# Mutations at the interface of a nanobody and a DNA-binding protein

The target was a DNA-binding protein, or possibly one domain of it: MNNVKSYSPREQDYIRRVAGKVPADVMAAALGRTRNSLVNWANRHGISLRVPYGILKKHWPEYAEKMTKGGRNGAKER

The starting binder was a 120-residue nanobody (VHH): QVQLVESGGGLVQAGGSLRLSCAASGSTGRIVYMGWYRQAPGKQRELVAAILTGGITLYGDFVKGRFTISRGNAKNTVYLQMNSLSVEDTAVYYCAAIVVSRSGSLRLYWGQGTQVTVSS

In silico complex, binder last:
């Protein structure tokens, strides 16, 4: 129930500042929200949560390694 | 297993300052987020400040520039400098860390908390 409440201005500012820099599941965990809630909010507001591979490789290698090791399709935020 | 140890809490007069410390040990992965949350009696736990991989910092709405999160020289240590404290800042302050395993799994760990009490 709490995860369906609207995002506060601070939460929105956080998302806008870090979109493209931080993987979506890390963002959601930091906000105490579900990944789906975050993705749905971002979609409604026209915000891409995709983190470019170069940033993943530099700052989030665990996520970059998932993509290169043929894990599940990481298409959501590529 | 990650253990988070908070220190630096205590009693302080309104207008005063405190510096909280949190050290993480026993990591089996990479800590990608460390931060502080607080919970006053009868209230929900709320974000105070966090620092992420890449140096991105976050602050709760109520901080209004009064608090600063920083990393220590030792890896896996963060500090929260709290200035201009008021009675509304009285709460238990918890350290939190998000760890990414080599397989890419996320885990969130919490400290036991440190009490901050601001007297008028």
């Amino acid at each position: 129930m709490n995860n369906v409440k609207s995002y506060s201005p601070r939460e929105q500012d956080y998302i806008r500042r870090v979109a493209g820099k931080v993987p979506a599941d890390v963002m959601a965990a930091a906000l105490g929200r579900t990944r789906n809630s975050l993705v749905n909010w971002a979609n409604r507001h026209g915000i891409s949560l995709r983190v470019p591979y170069g940033i993943l490789k530099k700052h989030w290698p665990e996520y970059a390694e998932k993509m290169t090791k043929g894990g599940r399709n990481g298409a959501k935020e590529r | 297993q990650v253990q988070l140890v908070e220190s630096g809490g205590g009693l302080v007069q309104a207008g005063g300052s405190l510096r909280l410390s949190c050290a993480a040990s026993g990591s089996t992965g990479r800590i990608v987020y460390m931060g502080w949350y607080r919970q006053a009696p009868g209230k929900q736990r709320e974000l105070v400040a966090a620092i992420l991989t890449g140096g991105i910092t976050l602050y709760g709405d109520f901080v209004k520039g009064r608090f600063t999160i920083s990393r220590g020289n030792a890896k896996n240590t963060v500090y929260l400098q709290m200035n201009s404290l008021s009675v509304e800042d009285t709460a238990v302050y918890y350290c939190a860390a998000i760890v990414v395993s080599r397989s890419g799994s996320l885990r969130l760990y919490w400290g036991q908390g440190t009490q901050v009490t601001v007297s008028s």

All structures and effects on binding described here are computed predictions and may be mistaken. Residues are numbered sequentially along each chain, not by an antibody scheme.

The site was largely helical. In the starting model, binder Tyr33, Ile98 and Leu106 covered target Asp25, Val26, Ala29 and Ala30, while the CDR2 loop lay against target Tyr14, Val18, Lys21 and Val22. Binder Arg30, Val32, Val100 and Gly104 met the target segment from His59 to Lys66. Each design was compared with the best so far, called the working design.

## 1. G104L

G104L was predicted to improve binding. In CDR3, Gly104 had made a backbone hydrogen bond to target Lys66, whereas leucine packed against target Glu62, Tyr63 and Lys66. Burying more nonpolar surface probably outweighed the lost bond in this pose. The mutation was carried forward.

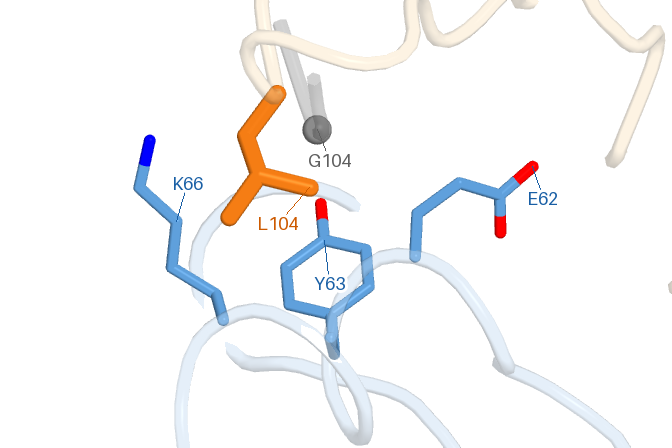
G104L beside target Glu62, Tyr63 and Lys66, with the old side chain gray, the new one orange and target residues blue. In every panel, a dashed line is a polar contact in that particular model; the discussion ignores those that don't recur across predictions.

## 2. I98L+S101I+R102K+L106F

I98L+S101I+R102K+L106F ranked lower and was not kept. Within CDR3, Leu98 traded target Ala30 for Val26, Phe106 added target Tyr63, and Ile101 lost serine's slight contact with target Glu62. Lys102 did not retain arginine's salt bridge to target Glu65, and the bridge from binder Glu46 to target Arg10 also disappeared. The lost charge pairs may have cost more than the new packing returned.

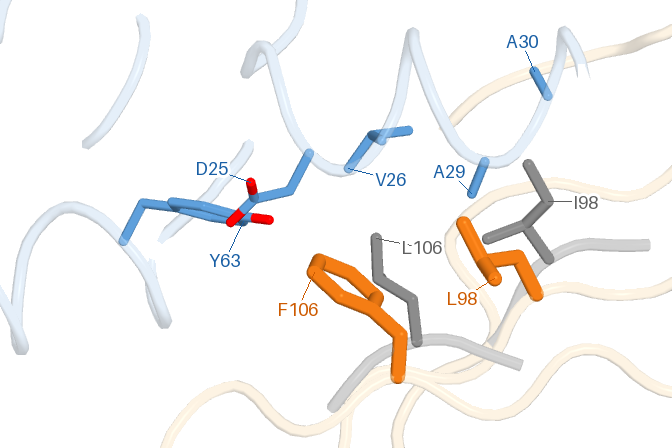
L106F and I98L with target Asp25, Val26, Ala29, Ala30 and Tyr63.

## 3. R30Y+T53Q+I56E+I98S

R30Y+T53Q+I56E+I98S was expected to be a far weaker binder and was discarded. It could not be placed reliably on the target, so only the old contacts offered clues. Arg30 in CDR1 had hydrogen-bonded to the backbone of target His59 and formed a salt bridge with target Glu62, which tyrosine cannot make. Binder Thr53 had touched target His59 and Trp60. Polar residues also replaced the isoleucines resting on target Lys21, Ala29 and Ala30, plausibly weakening hydrophobic packing.

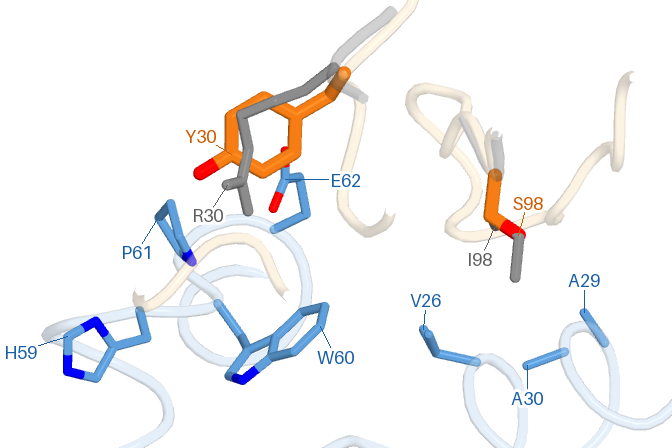
R30Y and I98S laid onto the earlier pose, near target Ala29, Ala30, His59 and Glu62.

## 4. I56W+S103G

I56W+S103G ranked about level with the working design, which was retained. Trp56 in CDR2 kept isoleucine's contact with target Lys21 and added Val18, while CDR3 position 103 had no stable partner before or after. Binder Asp61 gained contact with target Arg10, but binder Thr53 left target His59, so gains and losses may have cancelled.

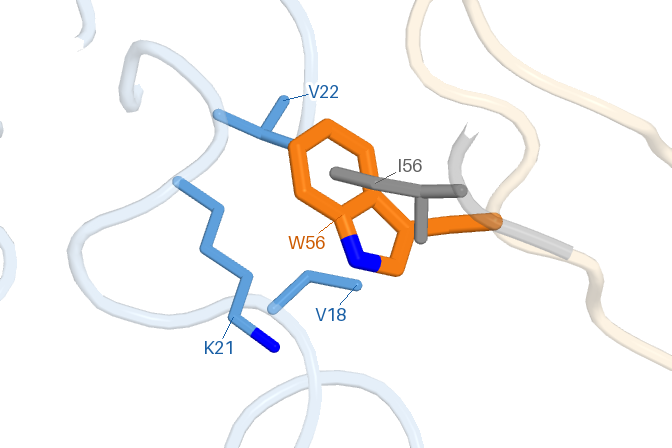
I56W with target Val18, Lys21 and Val22.

## 5. L58M+V100H

L58M+V100H was a poorer predicted binder and was set aside. Leu58 in CDR2 had rested on target Tyr14, Arg17 and Val18, and Val100 in CDR3 had grazed target Glu62 and Tyr63. Flexible methionine or polar histidine may have fitted less well, but no dependable pose emerged to show how.

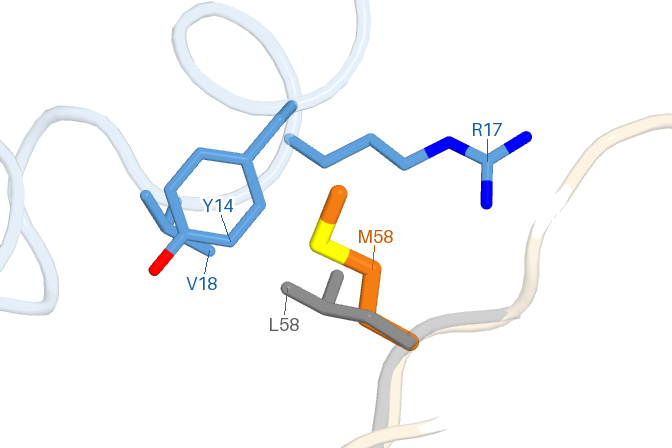
L58M superimposed on the earlier pose, with target Tyr14, Arg17 and Val18.

## 6. V32I+T53V+I56W+L104G

V32I+T53V+I56W+L104G ranked higher and became the working design. The pose shifted, and Ile32 in CDR1 reached target Val26 as well as Trp60. In CDR2, Val53 left target His59, stayed on Trp60 and made a backbone hydrogen bond to target Tyr14, which binder Leu52 now also touched. Position 56 moved from target Lys21 to Asp13, Tyr14 and Arg17, where a broad indole ring could cover aromatic and arginine side chains. The restored Gly104 gave up leucine's packing for a backbone hydrogen bond to target Tyr63.

Binder Arg30 lost target Pro61, and framework residues Tyr37 and Glu46 lost their bonds to target Ala30 and Arg10, respectively. Better packing around target Tyr14 may have compensated, although no single mutation could be credited.

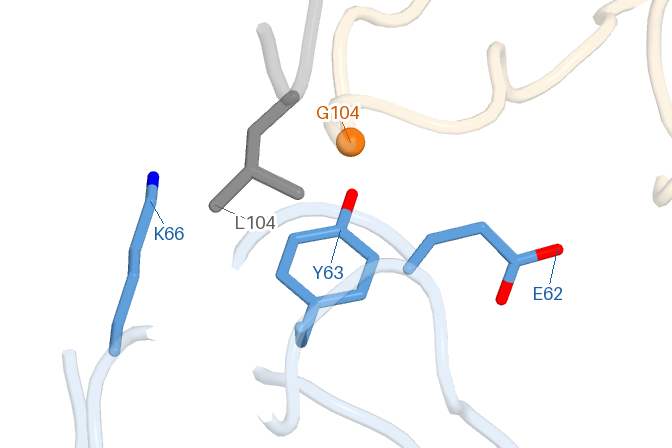
L104G with target Glu62, Tyr63 and Lys66.

## 7. Y33R+L52R

Y33R+L52R was predicted to impair binding severely and was dropped. Tyr33 in CDR1 and Leu52 in CDR2 had both covered target Ala30, with the leucine also against target Tyr14. The variant had no reliable pose, perhaps because this largely nonpolar patch could not accommodate buried positive charges.

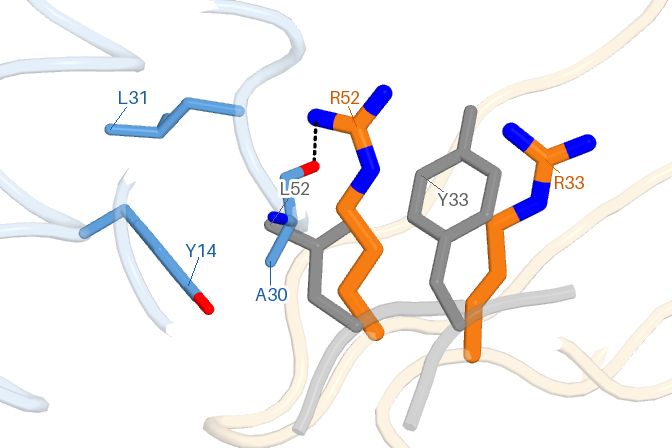
L52R and Y33R with target Tyr14, Ala30 and Leu31.

## 8. W56I+V100A

W56I+V100A ranked far lower and was not adopted. Binder Trp56 had spanned target Asp13, Tyr14 and Arg17, and binder Val100 had packed against target Glu62 and Tyr63. Smaller side chains probably removed support on both sides of the site, though the new placement was uncertain.

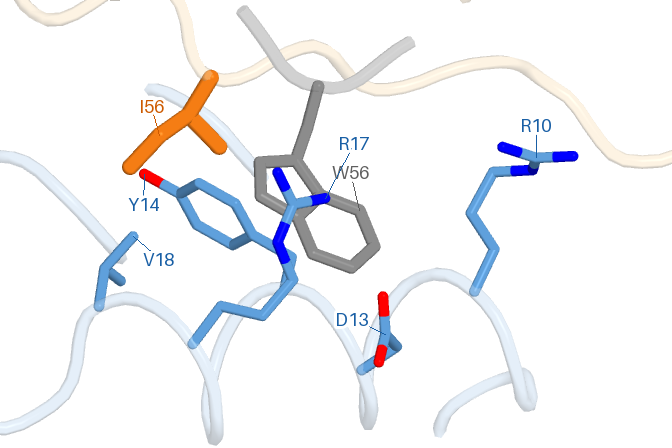
W56I with target Arg10, Asp13, Tyr14, Arg17 and Val18.

## 9. Y33Q+L52F+L58T+L106Y

Y33Q+L52F+L58T+L106Y gave a much poorer predicted binder, leaving the working design unchanged. The replaced residues, spread over all three CDRs, had contacted target Glu11, Tyr14, Asp25, Val26 and Ala30. Smaller polar side chains at 33 and 58 may have lost packing, and rings at 52 and 106 may have crowded it. Without a trustworthy pose, the cause remained open.

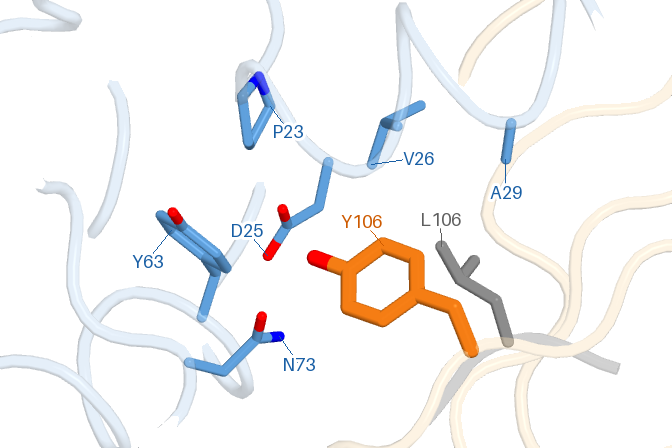
L106Y with target Asp25, Val26, Ala29 and Tyr63.

## 10. V53T+W56I+I98V+V99P

V53T+W56I+I98V+V99P was expected to be a much weaker binder and was rejected. No convincing complex was modelled. The mutations put a hydroxyl where valine had met target Trp60, removed the indole from target Tyr14 and shortened the side chain on target Ala29. Binder Val99 had no stable contact, but proline could have distorted CDR3.

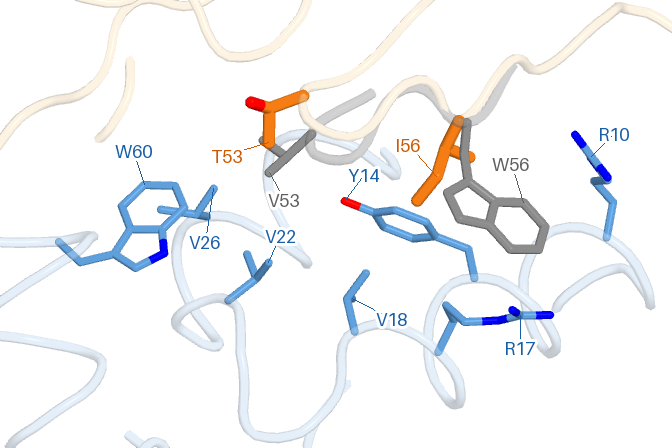
W56I and V53T laid onto the earlier pose, near target Tyr14, Arg17, Val22 and Trp60.

## 11. G104Y

G104Y alone was predicted to impair binding greatly, so glycine stayed. Tyrosine packed against target Lys66, but the backbone hydrogen bond to target Tyr63 vanished. Binder Val100 also lost target Tyr63, and binder Leu106 lost target Val26. Since leucine had helped here in design 1, the penalty probably reflected the rigid ring or the shifted pose, and not a general need for glycine.

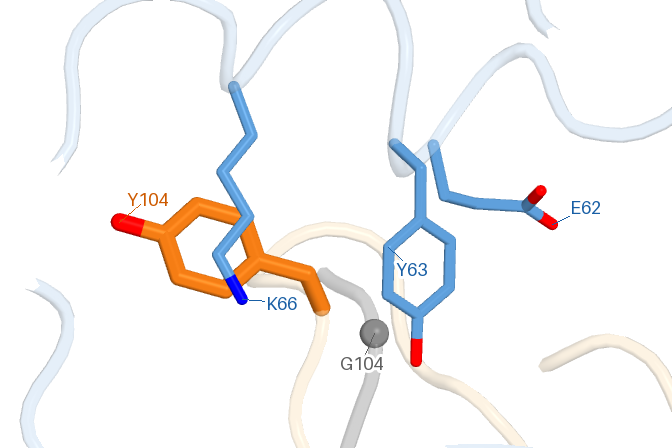
G104Y with target Glu62, Tyr63 and Lys66.

## 12. S101G+L106V

S101G+L106V ranked far below the working design and was discarded. Binder position 101 brushed target Glu62 both before and after. Leu106 had packed against target Asp25 and Val26, which the shorter valine only skimmed, along with Ala29 and Tyr63. Lost reach was a likely cause, although glycine may also have loosened CDR3.

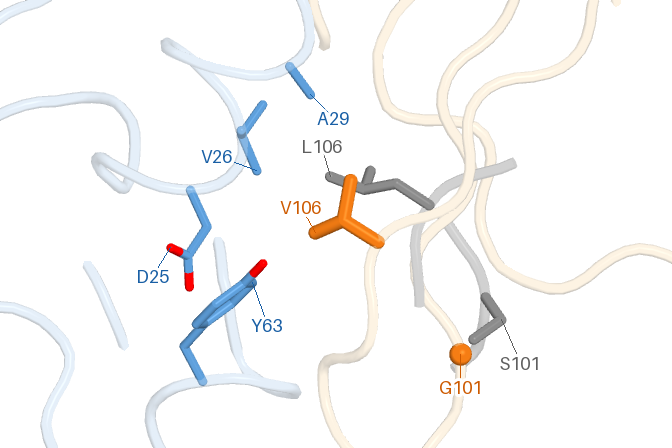
L106V and S101G with target Asp25, Val26, Ala29 and Tyr63.

## 13. G55D+V99A

G55D+V99A was a better predicted binder, and both mutations were carried forward. Neither position 55 in CDR2 nor 99 in CDR3 had a stable target contact before or after, so the contacts did not explain the gain. Effects on loop shape, or attraction between aspartate and the positively charged target, were possible.

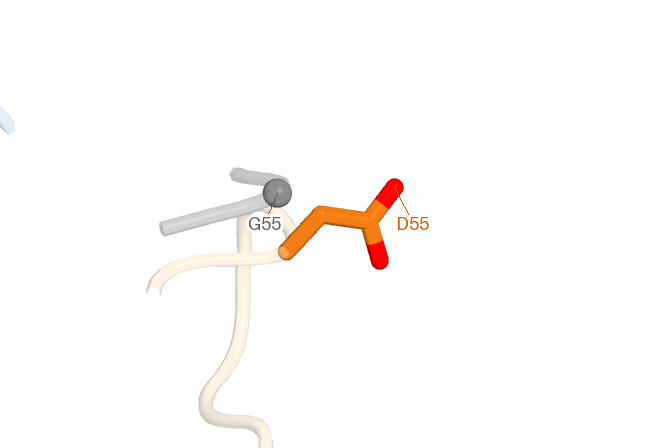
G55D, with no target residue near enough to be drawn.

## 14. Y33L+V100F+R102K+L106Y

Y33L+V100F+R102K+L106Y was expected to be a far weaker binder and was not kept. Binder Leu33 still covered target Ala30, but Phe100 lost target Tyr63, Tyr106 lost target Val26, and Lys102 lost a marginal contact with target Glu62. The pose shifted, breaking the backbone hydrogen bonds of binder Val53 and Gly104 and separating Trp56 from target Asp13. The larger CDR3 rings may have displaced the binder.

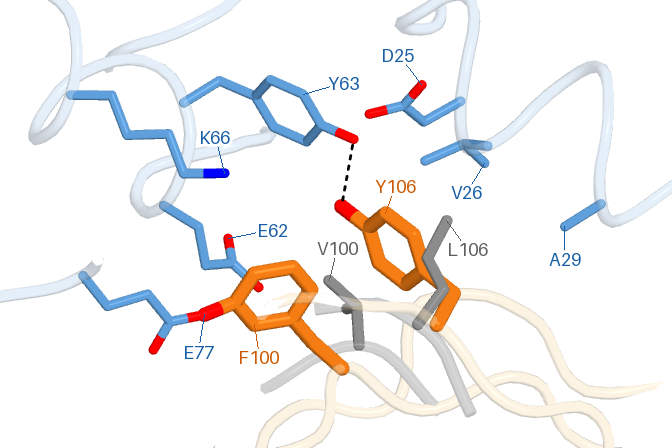
L106Y and V100F with target Asp25, Val26, Glu62 and Tyr63.

## 15. R30K+I98V

R30K+I98V ranked much lower and was set aside. Binder Lys30 preserved arginine's contacts with target His59 and Trp60 but not the salt bridge to Glu62, and Val98 no longer reached target Ala29. New contacts from binder Leu52 to target Leu31 and from Trp56 to the backbone of target Arg10 did not compensate. Both substitutions were conservative, suggesting that arginine's forked head group, isoleucine's extra carbon or both mattered.

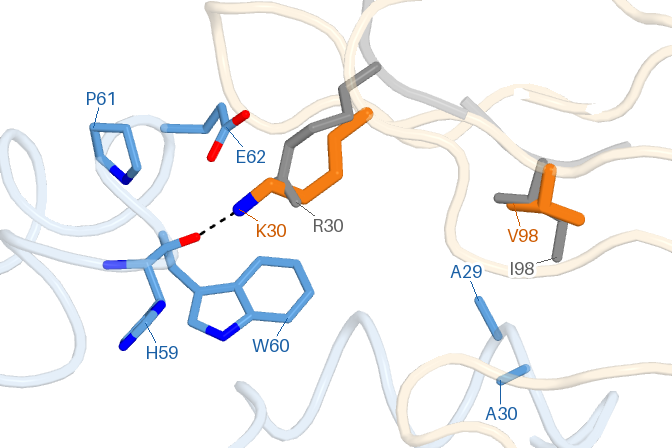
R30K and I98V with target Ala29, His59, Trp60 and Glu62.

## 16. Y59H+S103G

Y59H+S103G was predicted to improve binding and entered the working design. Binder position 59 in CDR2 remained without a stable target contact. Ser103 had only grazed target Glu62, whereas Gly103 and its neighbour Gly104 both formed backbone-to-backbone hydrogen bonds with it. Glycine's flexibility probably let CDR3 settle against the helix. However, S103G had made no such bond in design 4, with Leu104 and the earlier pose, and a contribution from Y59H could not be excluded.

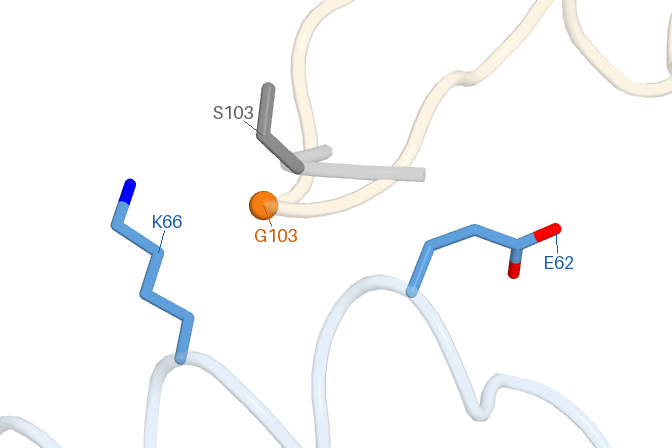
S103G with target Glu62 and Lys66.

## 17. V53I+W56I+R102S+G103S

V53I+W56I+R102S+G103S was a far poorer predicted binder and was dropped. In CDR2, Ile53 lost the backbone hydrogen bond to target Tyr14, and Ile56 kept target Tyr14 and Arg17 but lost Arg10 and Asp13. In CDR3, Ser102 gave up the salt bridge to target Glu65, and positions 103 and 104 lost their backbone bonds to target Glu62. Any of these losses could have contributed.

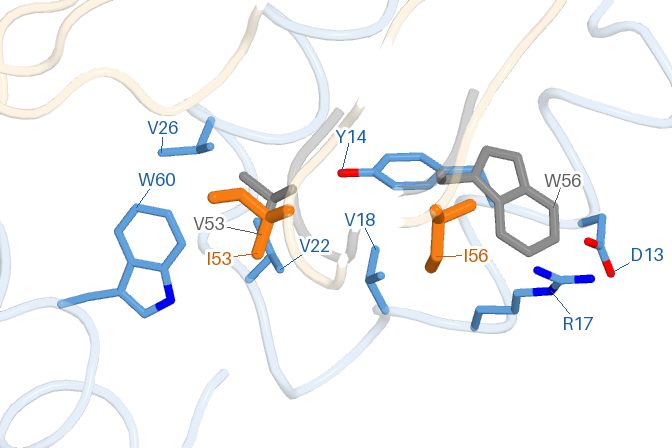
V53I and W56I with target Asp13, Tyr14, Arg17, Val22 and Trp60.

## 18. G54F+W56V+H59Y+R107K

G54F+W56V+H59Y+R107K ranked far lower and was not adopted. The binder took a different pose, in which Val56 retained only target Tyr14 of tryptophan's partners. Phe54 in CDR2, replacing a glycine without stable contacts, lay on target Arg10 and Tyr14, but its ring apparently could not substitute for the indole. Binder positions 59 and 107 remained without lasting contacts.

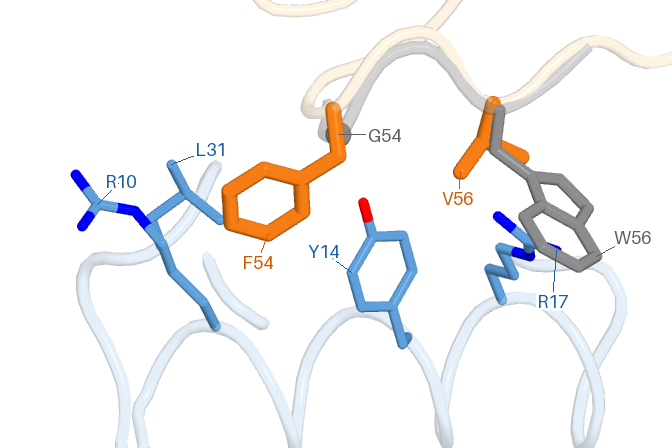
W56V and G54F with target Arg10, Tyr14, Arg17 and Leu31, the old binder laid onto the new pose.

## The final design

Design 16 was the best overall. It ranked far above the start, had a confidently predicted interface and carried V32I+T53V+G55D+I56W+Y59H+V99A+S103G.

Its sequence was: QVQLVESGGGLVQAGGSLRLSCAASGSTGRIIYMGWYRQAPGKQRELVAAILVGDWTLHGDFVKGRFTISRGNAKNTVYLQMNSLSVEDTAVYYCAAIAVSRGGSLRLYWGQGTQVTVSS

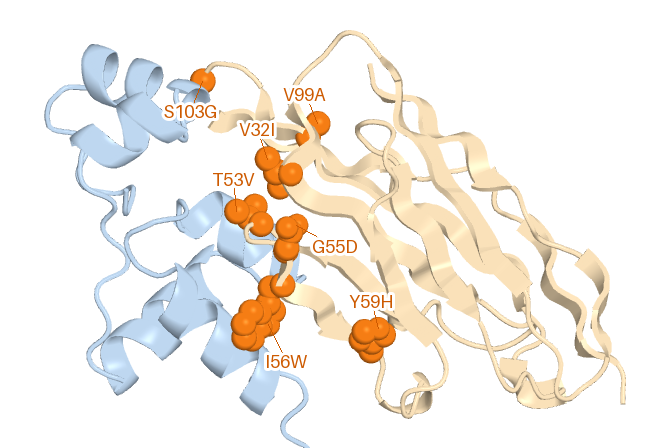
The final complex, with the target pale blue, the binder pale orange and side chains that differ from the start as orange spheres.

## What the target wants from a binder

The predictions favored a closely fitted hydrophobic centre, with binder Ile32, Tyr33, Leu52, Val53, Ile98 and Leu106 covering target Tyr14, Val22, Val26, Ala29, Ala30 and Trp60. On one flank, the final pose favored a broad tryptophan at 56 across target Arg10, Asp13, Tyr14 and Arg17. On the other, it favored Arg30 and Arg102 paired with target Glu62 and Glu65, a compact Val100 against target Tyr63, and glycines at 103 and 104 for backbone hydrogen bonding.

The predictions disfavored charge at binder positions 33 and 52, lysine in place of the interface arginines, shorter side chains at 56, 98 and 106, and aromatic rings at 100, 104 and 106. Only position 104 was mutated alone, so the other preferences were inferred from combined mutations and their modelled contacts.